The binder covered a surface in two parts: the loop-like N-terminal stretch of the target, rich in aromatic and aliphatic side chains, and a group of helices and connecting loops near its C-terminus. The target was a putative toxin-antitoxin system antitoxin component of the TIGR02293 family, from Owenweeksia hongkongensis.

Target sequence: MNWEVKTKFVHLTANDVVMDNEKVSNSGTNYTYLGGTTQVNEPSEAYGTHSRIKLIRRGLPVQSLTIFLKESGLNRQELGHILQVSPRTMQRYDSNQMLPINVTEKLLMLNDLFEKANDVLGGDSKNISGWLHSTVPALGNQRPLDLLDTYQGFNEVMKVLGRIEWGIAS

The starting design was an 86-residue minibinder: SLEEKIEELKKKFEKLYKEIVEEIERNYQKQIEKIFEKLRETGDVEEAKKEIAEVTNDAQWALKARLSRLKNQYEKELKEIEEENQ

The two are predicted to dock like this:
């Protein structure tokens, strides 16, 4: 089958469409990119907002960083920049430690973003990484990856993902 | 025959491919039309150029995502046909 795209607005080639075989990850679990580190064990935690606030205050275990790196495909430098955690601080975390509240909150926000990116850009694991590292006009010709260190930048990236999704769903 | 089943599958997915491209092109053209309407009202050429770049990039990624998922489904169904004919 010829996957070459011939359209008036673009003349995309098959090379612009990723042809790699890809495993479809199961959706429907909260915090997909954090594994089991976010278990809800209490009745009050079943109420969405309250359970997330309690989780943020409790902190995620340090292992959540390792799991997120593996599942997201980000490298440690990229994740450290987004979380505003120096390489030295990241190395100093004890395996028994809980992450600070601000780091936990950002990591949960990143999980939300990656779940959305998978819904919108999935089908090929390289699409998410490719988009995060690409220059995006709607973001002032910046990389989405470079905007994730602030809450405002995070919101702008989420908005553009929503715009792309609208073109899929139209 | 196996060859007939594969040919039918190819025709099905070529049709789906064309439908996806046409849908994204239609939505893209609607957005372009709105940008030109705004340009006629404001005269702001630089804003129009910016918005065109934005919607074009968005459409390219949307198309890429849709076609990636279509390709995966094609490969899955092809494998099922080949396994049924062992």
């Amino acid at each position: 089958m010829n996957w070459e795209v011939k359209t008036k607005f673009v003349h995309l080639t098959a090379n612009d469409v990723v042809m790699d075989n890809e495993k479809v990850s199961n959706s429907g679990t909260n915090y997909t990119y954090l594994g089991g580190t976010t278990q809800v064990n209490e009745p009050s935690e079943a109420y969405g907002t309250h359970s997330r606030i309690k989780l943020i205050r409790r902190g995620l275990p340090v292992q959540s960083l390792t799991i997120f790196l593996k599942e997201s495909g980000l490298n440690r430098q990229e994740l450290g920049h987004i979380l505003q955690v120096s390489p030295r601080t990241m190395q100093r975390y004890d395996s028994n430690q809980m992450l600070p509240i601000n780091v936990t909150e950002k990591l949960l926000m990143l999980n939300d973003l990656f779940e959305k990116a998978n819904d919108v850009l999935g089908g090929d694991s390289k699409n998410i990484s490719g988009w995060l590292h690409s220059t995006v006009p709607a973001l002032g010709n910046q990389r989405p990856l470079d905007l994730l260190d602030t809450y405002q930048g995070f919101n702008e990236v989420m908005k553009v993902l929503g715009r792309i999704e609208w073109g899929i769903a139209s | 025959s196996l060859e007939e089943k594969i040919e039918e599958l190819k025709k099905k997915f070529e049709k789906l491919y064309k439908e996806i491209v046409e849908e994204i092109e239609r939505n893209y053209q609607k957005q372009i039309e709105k940008i030109f309407e705004k340009l006629r009202e404001t005269g702001d050429v630089e804003e129009a150029k910016k918005e065109i770049a934005e919607v074009t990039n968005d459409a390219q990624w949307a198309l890429k995502a849709r076609l990636s998922r279509l390709k995966n489904q094609y490969e899955k169904e092809l494998k099922e046909i080949e396994e049924e004919n062992q």

All structures were modelled, and every effect on binding came from a calculation on the interface rather than an experiment.

The binder's first helix ran along target Met1 to Phe9. Its second helix shared that stretch and also reached the C-terminal region, where binder Trp61 lay against target Gly130, Trp131 and Ile164. Each step made one change to the current lead, initially the starting design, and was compared with it.

## Step 1: K71Y

K71Y, in the second helix, was predicted to be tolerated. Lysine had rested against target Trp3 and Met19, whereas tyrosine only grazed Val24. The binder also shifted, bringing its Leu63 onto target Thr13, so gains may have offset losses. The starting design remained the current lead.

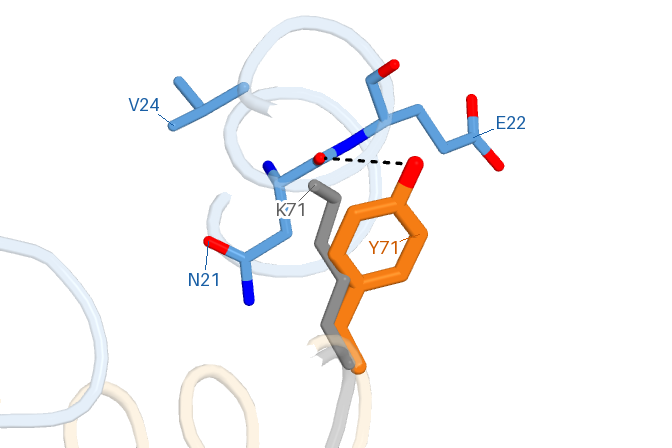
K71Y near target Asn21, Glu22 and Val24, with the old side chain gray, the new one orange and target residues blue. These views use one predicted model apiece and draw its polar contacts as dashes; a bond that most other predictions lack is treated as absent in the text.

## Step 2: Q60W

The prediction for Q60W, also in the second helix, was neutral. Glutamine had brushed target Phe9 and Leu12, and tryptophan merely brushed Phe9. The large ring found no snug fit despite its hydrophobic neighbours, and was not kept.

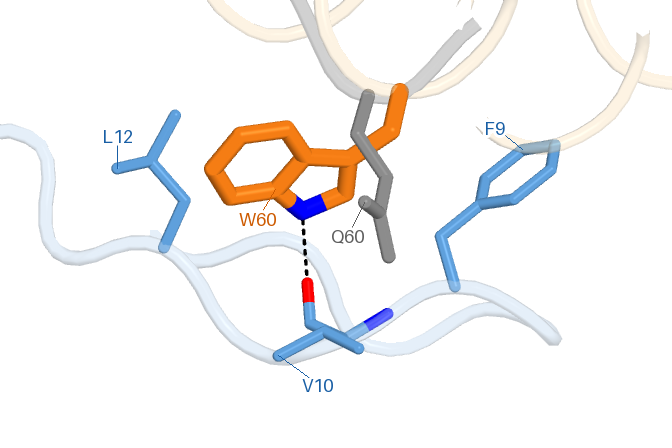
Q60W beside target Phe9, Val10 and Leu12.

## Step 3: Y17F

Y17F, in the first helix, was predicted to be tolerated. Removing the hydroxyl eliminated hydrogen bonds to the backbone of target Trp3, Glu4 and Val5, while the ring stayed against Trp3 and Val5. Those bonds apparently contributed little overall, perhaps because water can satisfy an exposed backbone equally well. Tyrosine stayed.

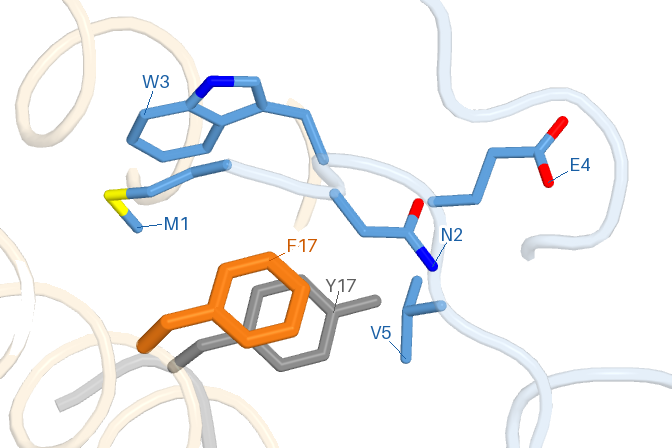
Y17F alongside target Met1 to Val5.

## Step 4: K64I

K64I, in the second helix, was predicted to be advantageous and became the current lead. Lysine had leaned on target Val17; isoleucine settled against Leu12 instead, and binder Leu67 also lost contact with Val17. A branched hydrocarbon plausibly suited this nonpolar stretch better than a flexible side chain whose charge is costly to shield from water.

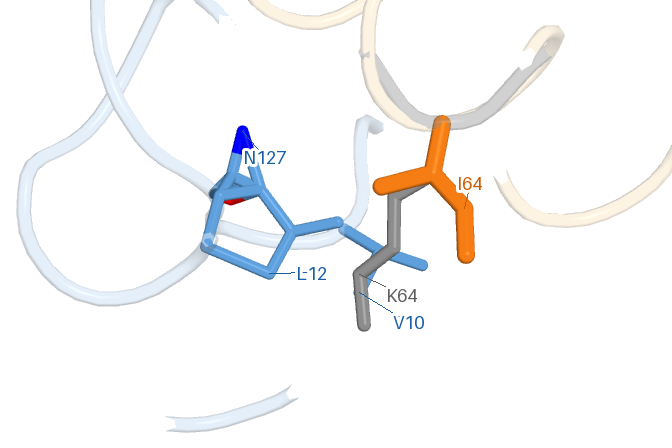
K64I with target Val10, Leu12 and Asn127.

## Step 5: N57M

Modelling rated N57M, in the second helix, as damaging, and it was dropped. Asparagine had lain against target Pro137. Methionine extended that contact to Thr135 and Val136, and binder Trp61 gained contact with target Asn127. The added contacts did not explain the loss, but showed that touching more of the target need not help.

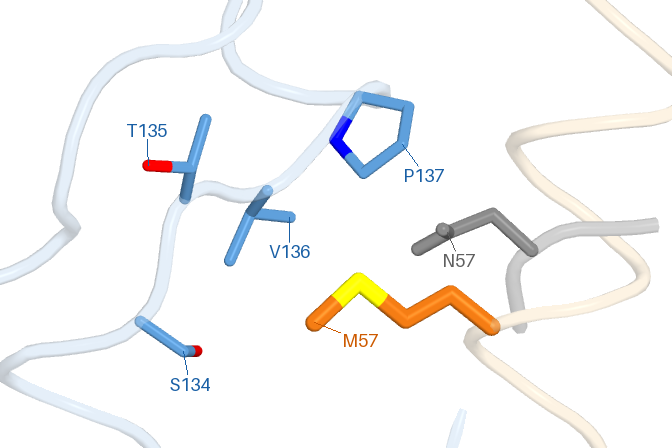
N57M next to target Ser134 to Pro137.

## Step 6: F13Y

F13Y made no appreciable difference to predicted binding. This first-helix residue had touched target Met1 in the starting model, but had no consistent contact in the current lead, and neither did tyrosine. The added hydroxyl seemingly had no partner, and phenylalanine was retained.

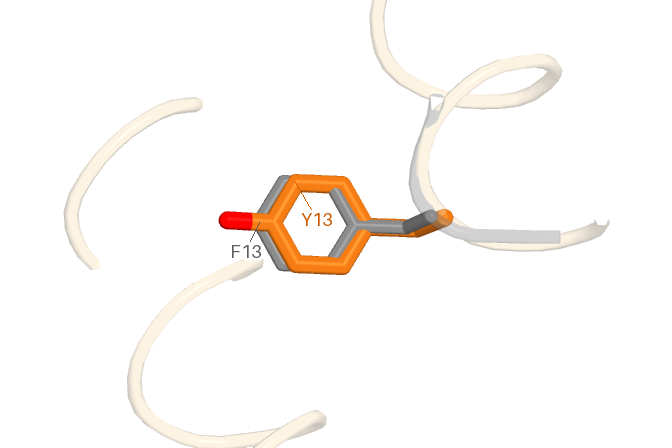
F13Y, with no target residue close enough to draw.

## Step 7: S68N

S68N, in the second helix, was predicted to be severely damaging. Serine had sat against target Gly123. Asparagine lost that fit and made only glancing contacts with Val17 to Met19, Leu121, Gly122, Asp124 and Asn127, although binder Tyr17 gained contact with target Val5. Glycine lets a helix approach closely, so even a modestly larger side chain may have been too much. The change was discarded.

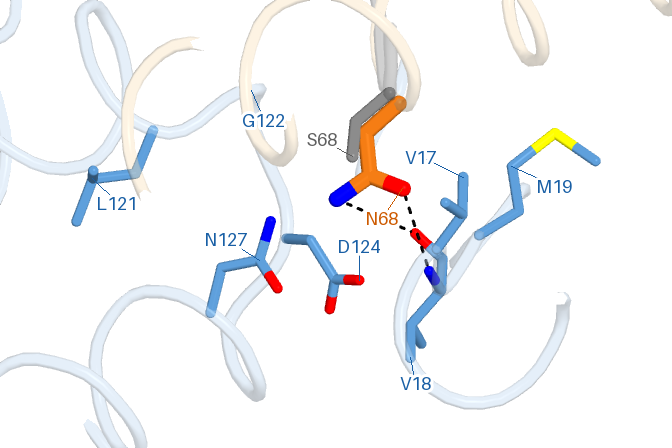
S68N among target Val17 to Met19, Leu121, Gly122, Asp124 and Asn127.

## Step 8: S68H

For S68H, too, the predicted effect was strongly damaging. Histidine exchanged serine's contact with target Gly123 for contacts with Val24, Gly122 and Asp124, while binder Glu54 lost its salt bridge to target Arg163. Both replacements were polar but larger than serine, suggesting that bulk disturbed the seating of the helix. Ser68 stayed.

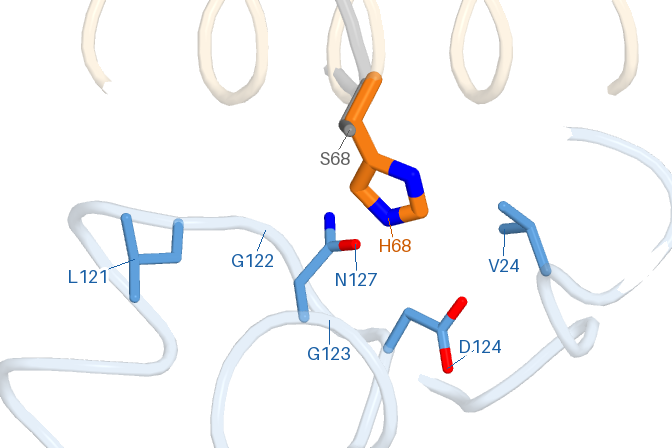
S68H near target Val24, Leu121 to Asp124 and Asn127.

## Step 9: L16M

L16M was predicted to be tolerated. Neither side chain made lasting contact with the target from this first-helix position. The binder moved on the target without a computed benefit, and the current lead was unchanged.

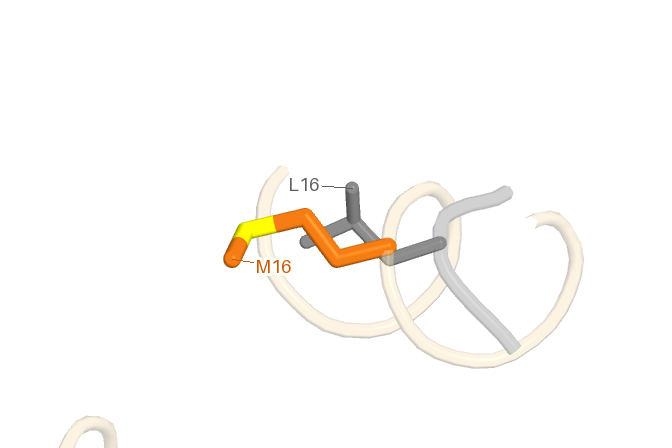
L16M, with no target residue within drawing range.

## Step 10: D58I

The calculation found D58I, in the second helix, advantageous, and it joined K64I in the current lead. Aspartate had lain against target Arg163 and formed a salt bridge with it. Isoleucine gave up the charge pair but contacted both Arg163 and Ile164. Arginine has a hydrocarbon stem, and covering it together with Ile164 probably repaid more than the salt bridge had.

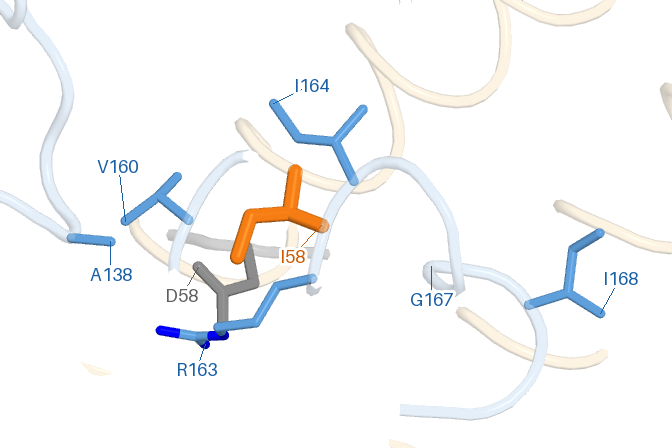
D58I facing target Arg163 and Ile164, with Ala138, Val160, Gly167 and Ile168 nearby.

## Step 11: Y17R

Y17R left predicted binding essentially level and was not adopted. By now, binder Tyr17 only skimmed target Trp3 and Glu4. Arginine reached Ala14 as the binder shifted, apparently trading one minor contact for another.

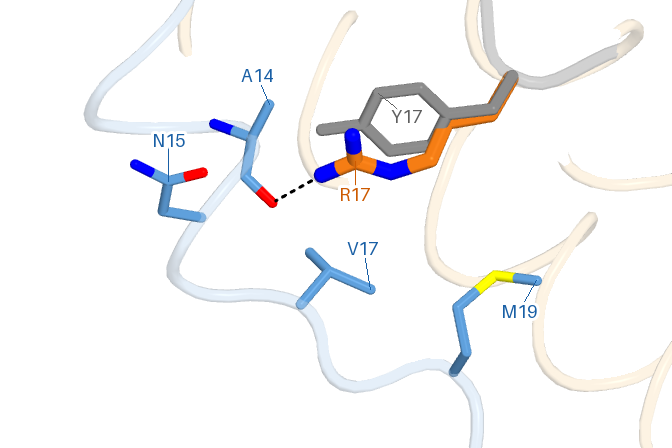
Y17R near target Ala14, Asn15, Val17 and Met19.

## Step 12: I52V

Shortening a second-helix side chain with I52V was predicted to be tolerated. Neither residue consistently met the target, so the missing carbon probably mattered little to the interface. Binder Glu25 picked up contact with target Thr7, but the current lead held.

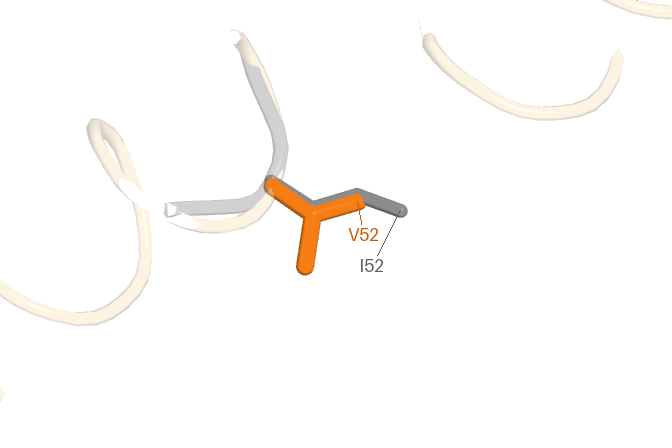
I52V, with no target residue near enough to show.

## Step 13: Y28F

Y28F, in the first helix, came out neutral in the prediction. Phenylalanine preserved tyrosine's contact with target Phe9 and added Leu12. The ring seemed to be the useful part, with the hydroxyl dispensable. The change was not carried forward.

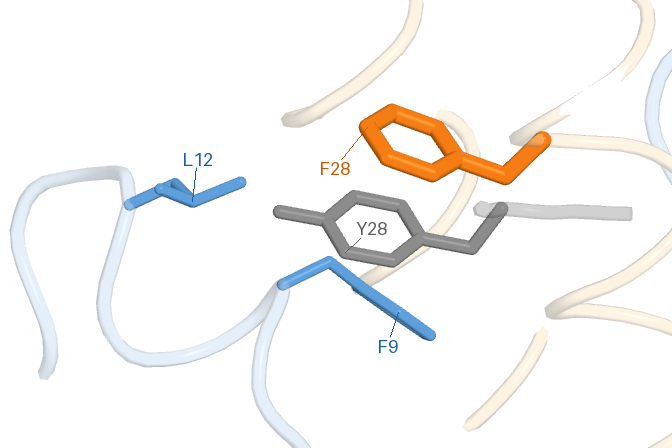
Y28F against target Phe9 and Leu12.

## Step 14: E14Q

E14Q, also in the first helix, was predicted to be tolerated, and glutamate stayed. Both side chains rested on target Met1, a contact that apparently needed no negative charge. Elsewhere, binder Arg69 lost its hydrogen bond to the backbone of target Asn118 without evident cost.

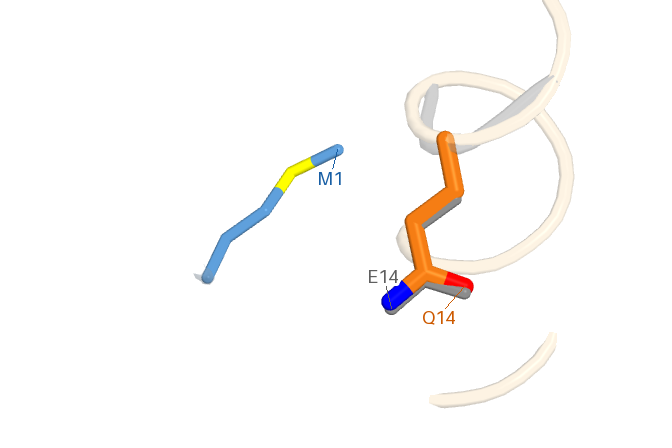
E14Q beside target Met1.

## Step 15: F36T

With F36T, computed binding hardly moved. Replacing a large ring with a small polar group was a substantial change to the first helix, but neither residue maintained contact with the target. Phenylalanine remained.

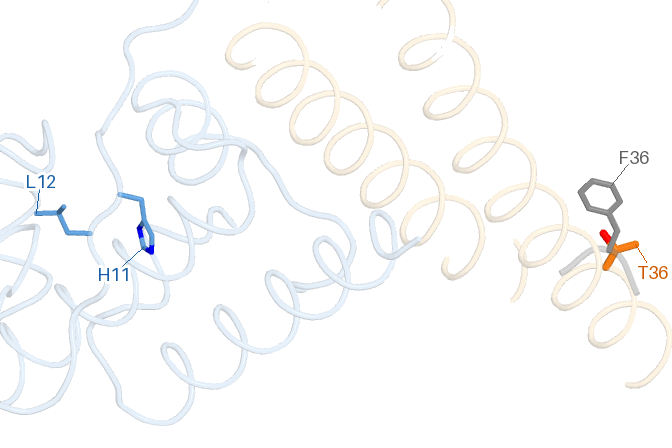
F36T with target His11 and Leu12.

## Step 16: Y17S

Y17S was also predicted to be tolerated and was not kept. Serine lost even tyrosine's faint contacts with target Trp3 and Glu4, and binder Arg69 again released the backbone of target Asn118. With phenylalanine, arginine and serine all accepted, position 17 appeared to carry little of the interface.

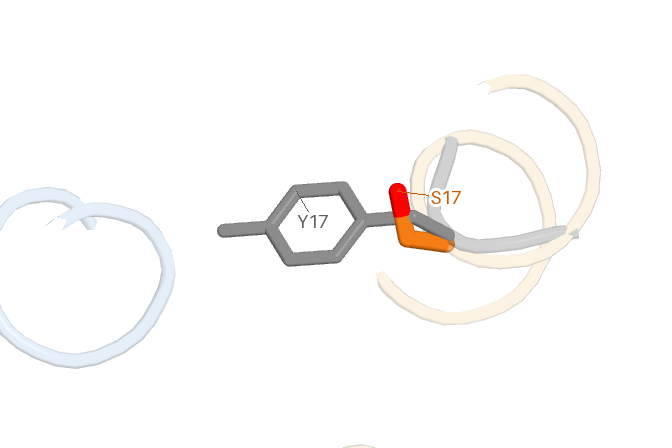
Y17S, with no target residue close enough to appear.

## Step 17: R69Q

The model treated R69Q, in the second helix, as tolerated. Glutamine stayed against target Gly122 but lacked arginine's hydrogen bonds to the backbone of Asn118 and Asp119. Binder Leu63 and Ile64 gained contacts with target Val10 and Val17, respectively, which may have compensated. The current lead kept arginine.

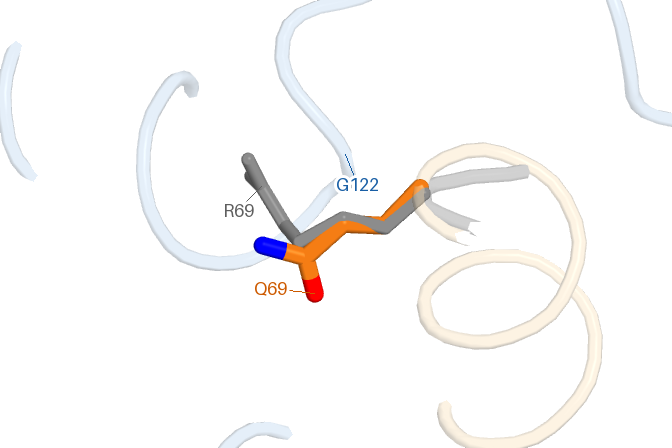
R69Q next to target Gly122.

## The resulting design

The best design overall carried D58I + K64I: SLEEKIEELKKKFEKLYKEIVEEIERNYQKQIEKIFEKLRETGDVEEAKKEIAEVTNIAQWALIARLSRLKNQYEKELKEIEEENQ

Its predicted binding was far better than that of the starting design, and its interface was modelled with confidence. Binder Ile58 covered target Arg163 and Ile164, while binder Glu54 supplied a salt bridge to Arg163. Ile64 had no firm target contact in this model, so its benefit could not be tied securely to target Leu12.

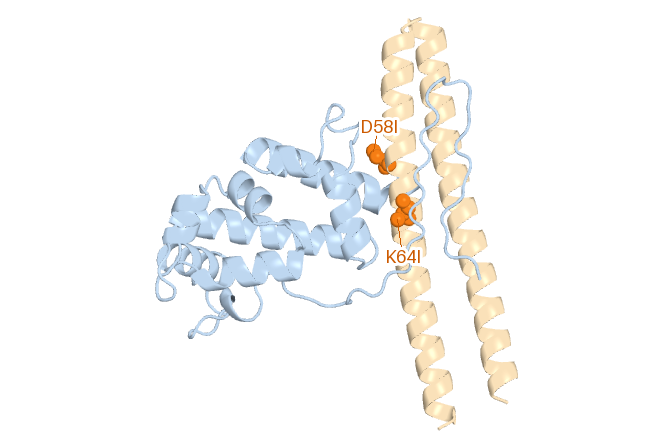
The whole final complex, with the target pale blue, the binder pale orange and the changed side chains as orange spheres.

## What the target wanted

The predictions favored an interface carried mainly by the binder's second helix, with isoleucine replacing charged residues at positions 58 and 64. They also favored small Ser68, which hydrogen-bonded to target Asn127 in the final model, and Asn57 over methionine beside target Pro137.

Binder Trp61 against target Gly130, Trp131 and Ile164, and binder Leu70 and Tyr74 against target Trp3, provided hydrophobic contacts in both the starting and final models, although they were never varied. Either aromatic ring tried at binder position 28 served against target Phe9. The backbone hydrogen bonds from binder Tyr17 and Arg69 appeared dispensable, and changes away from the contact surface brought no gain.

Above all, the predictions favored avoiding larger side chains at binder position 68, beside the target's Gly122 and Gly123. Extra bulk at positions 57, 60 and 71 also brought no predicted benefit.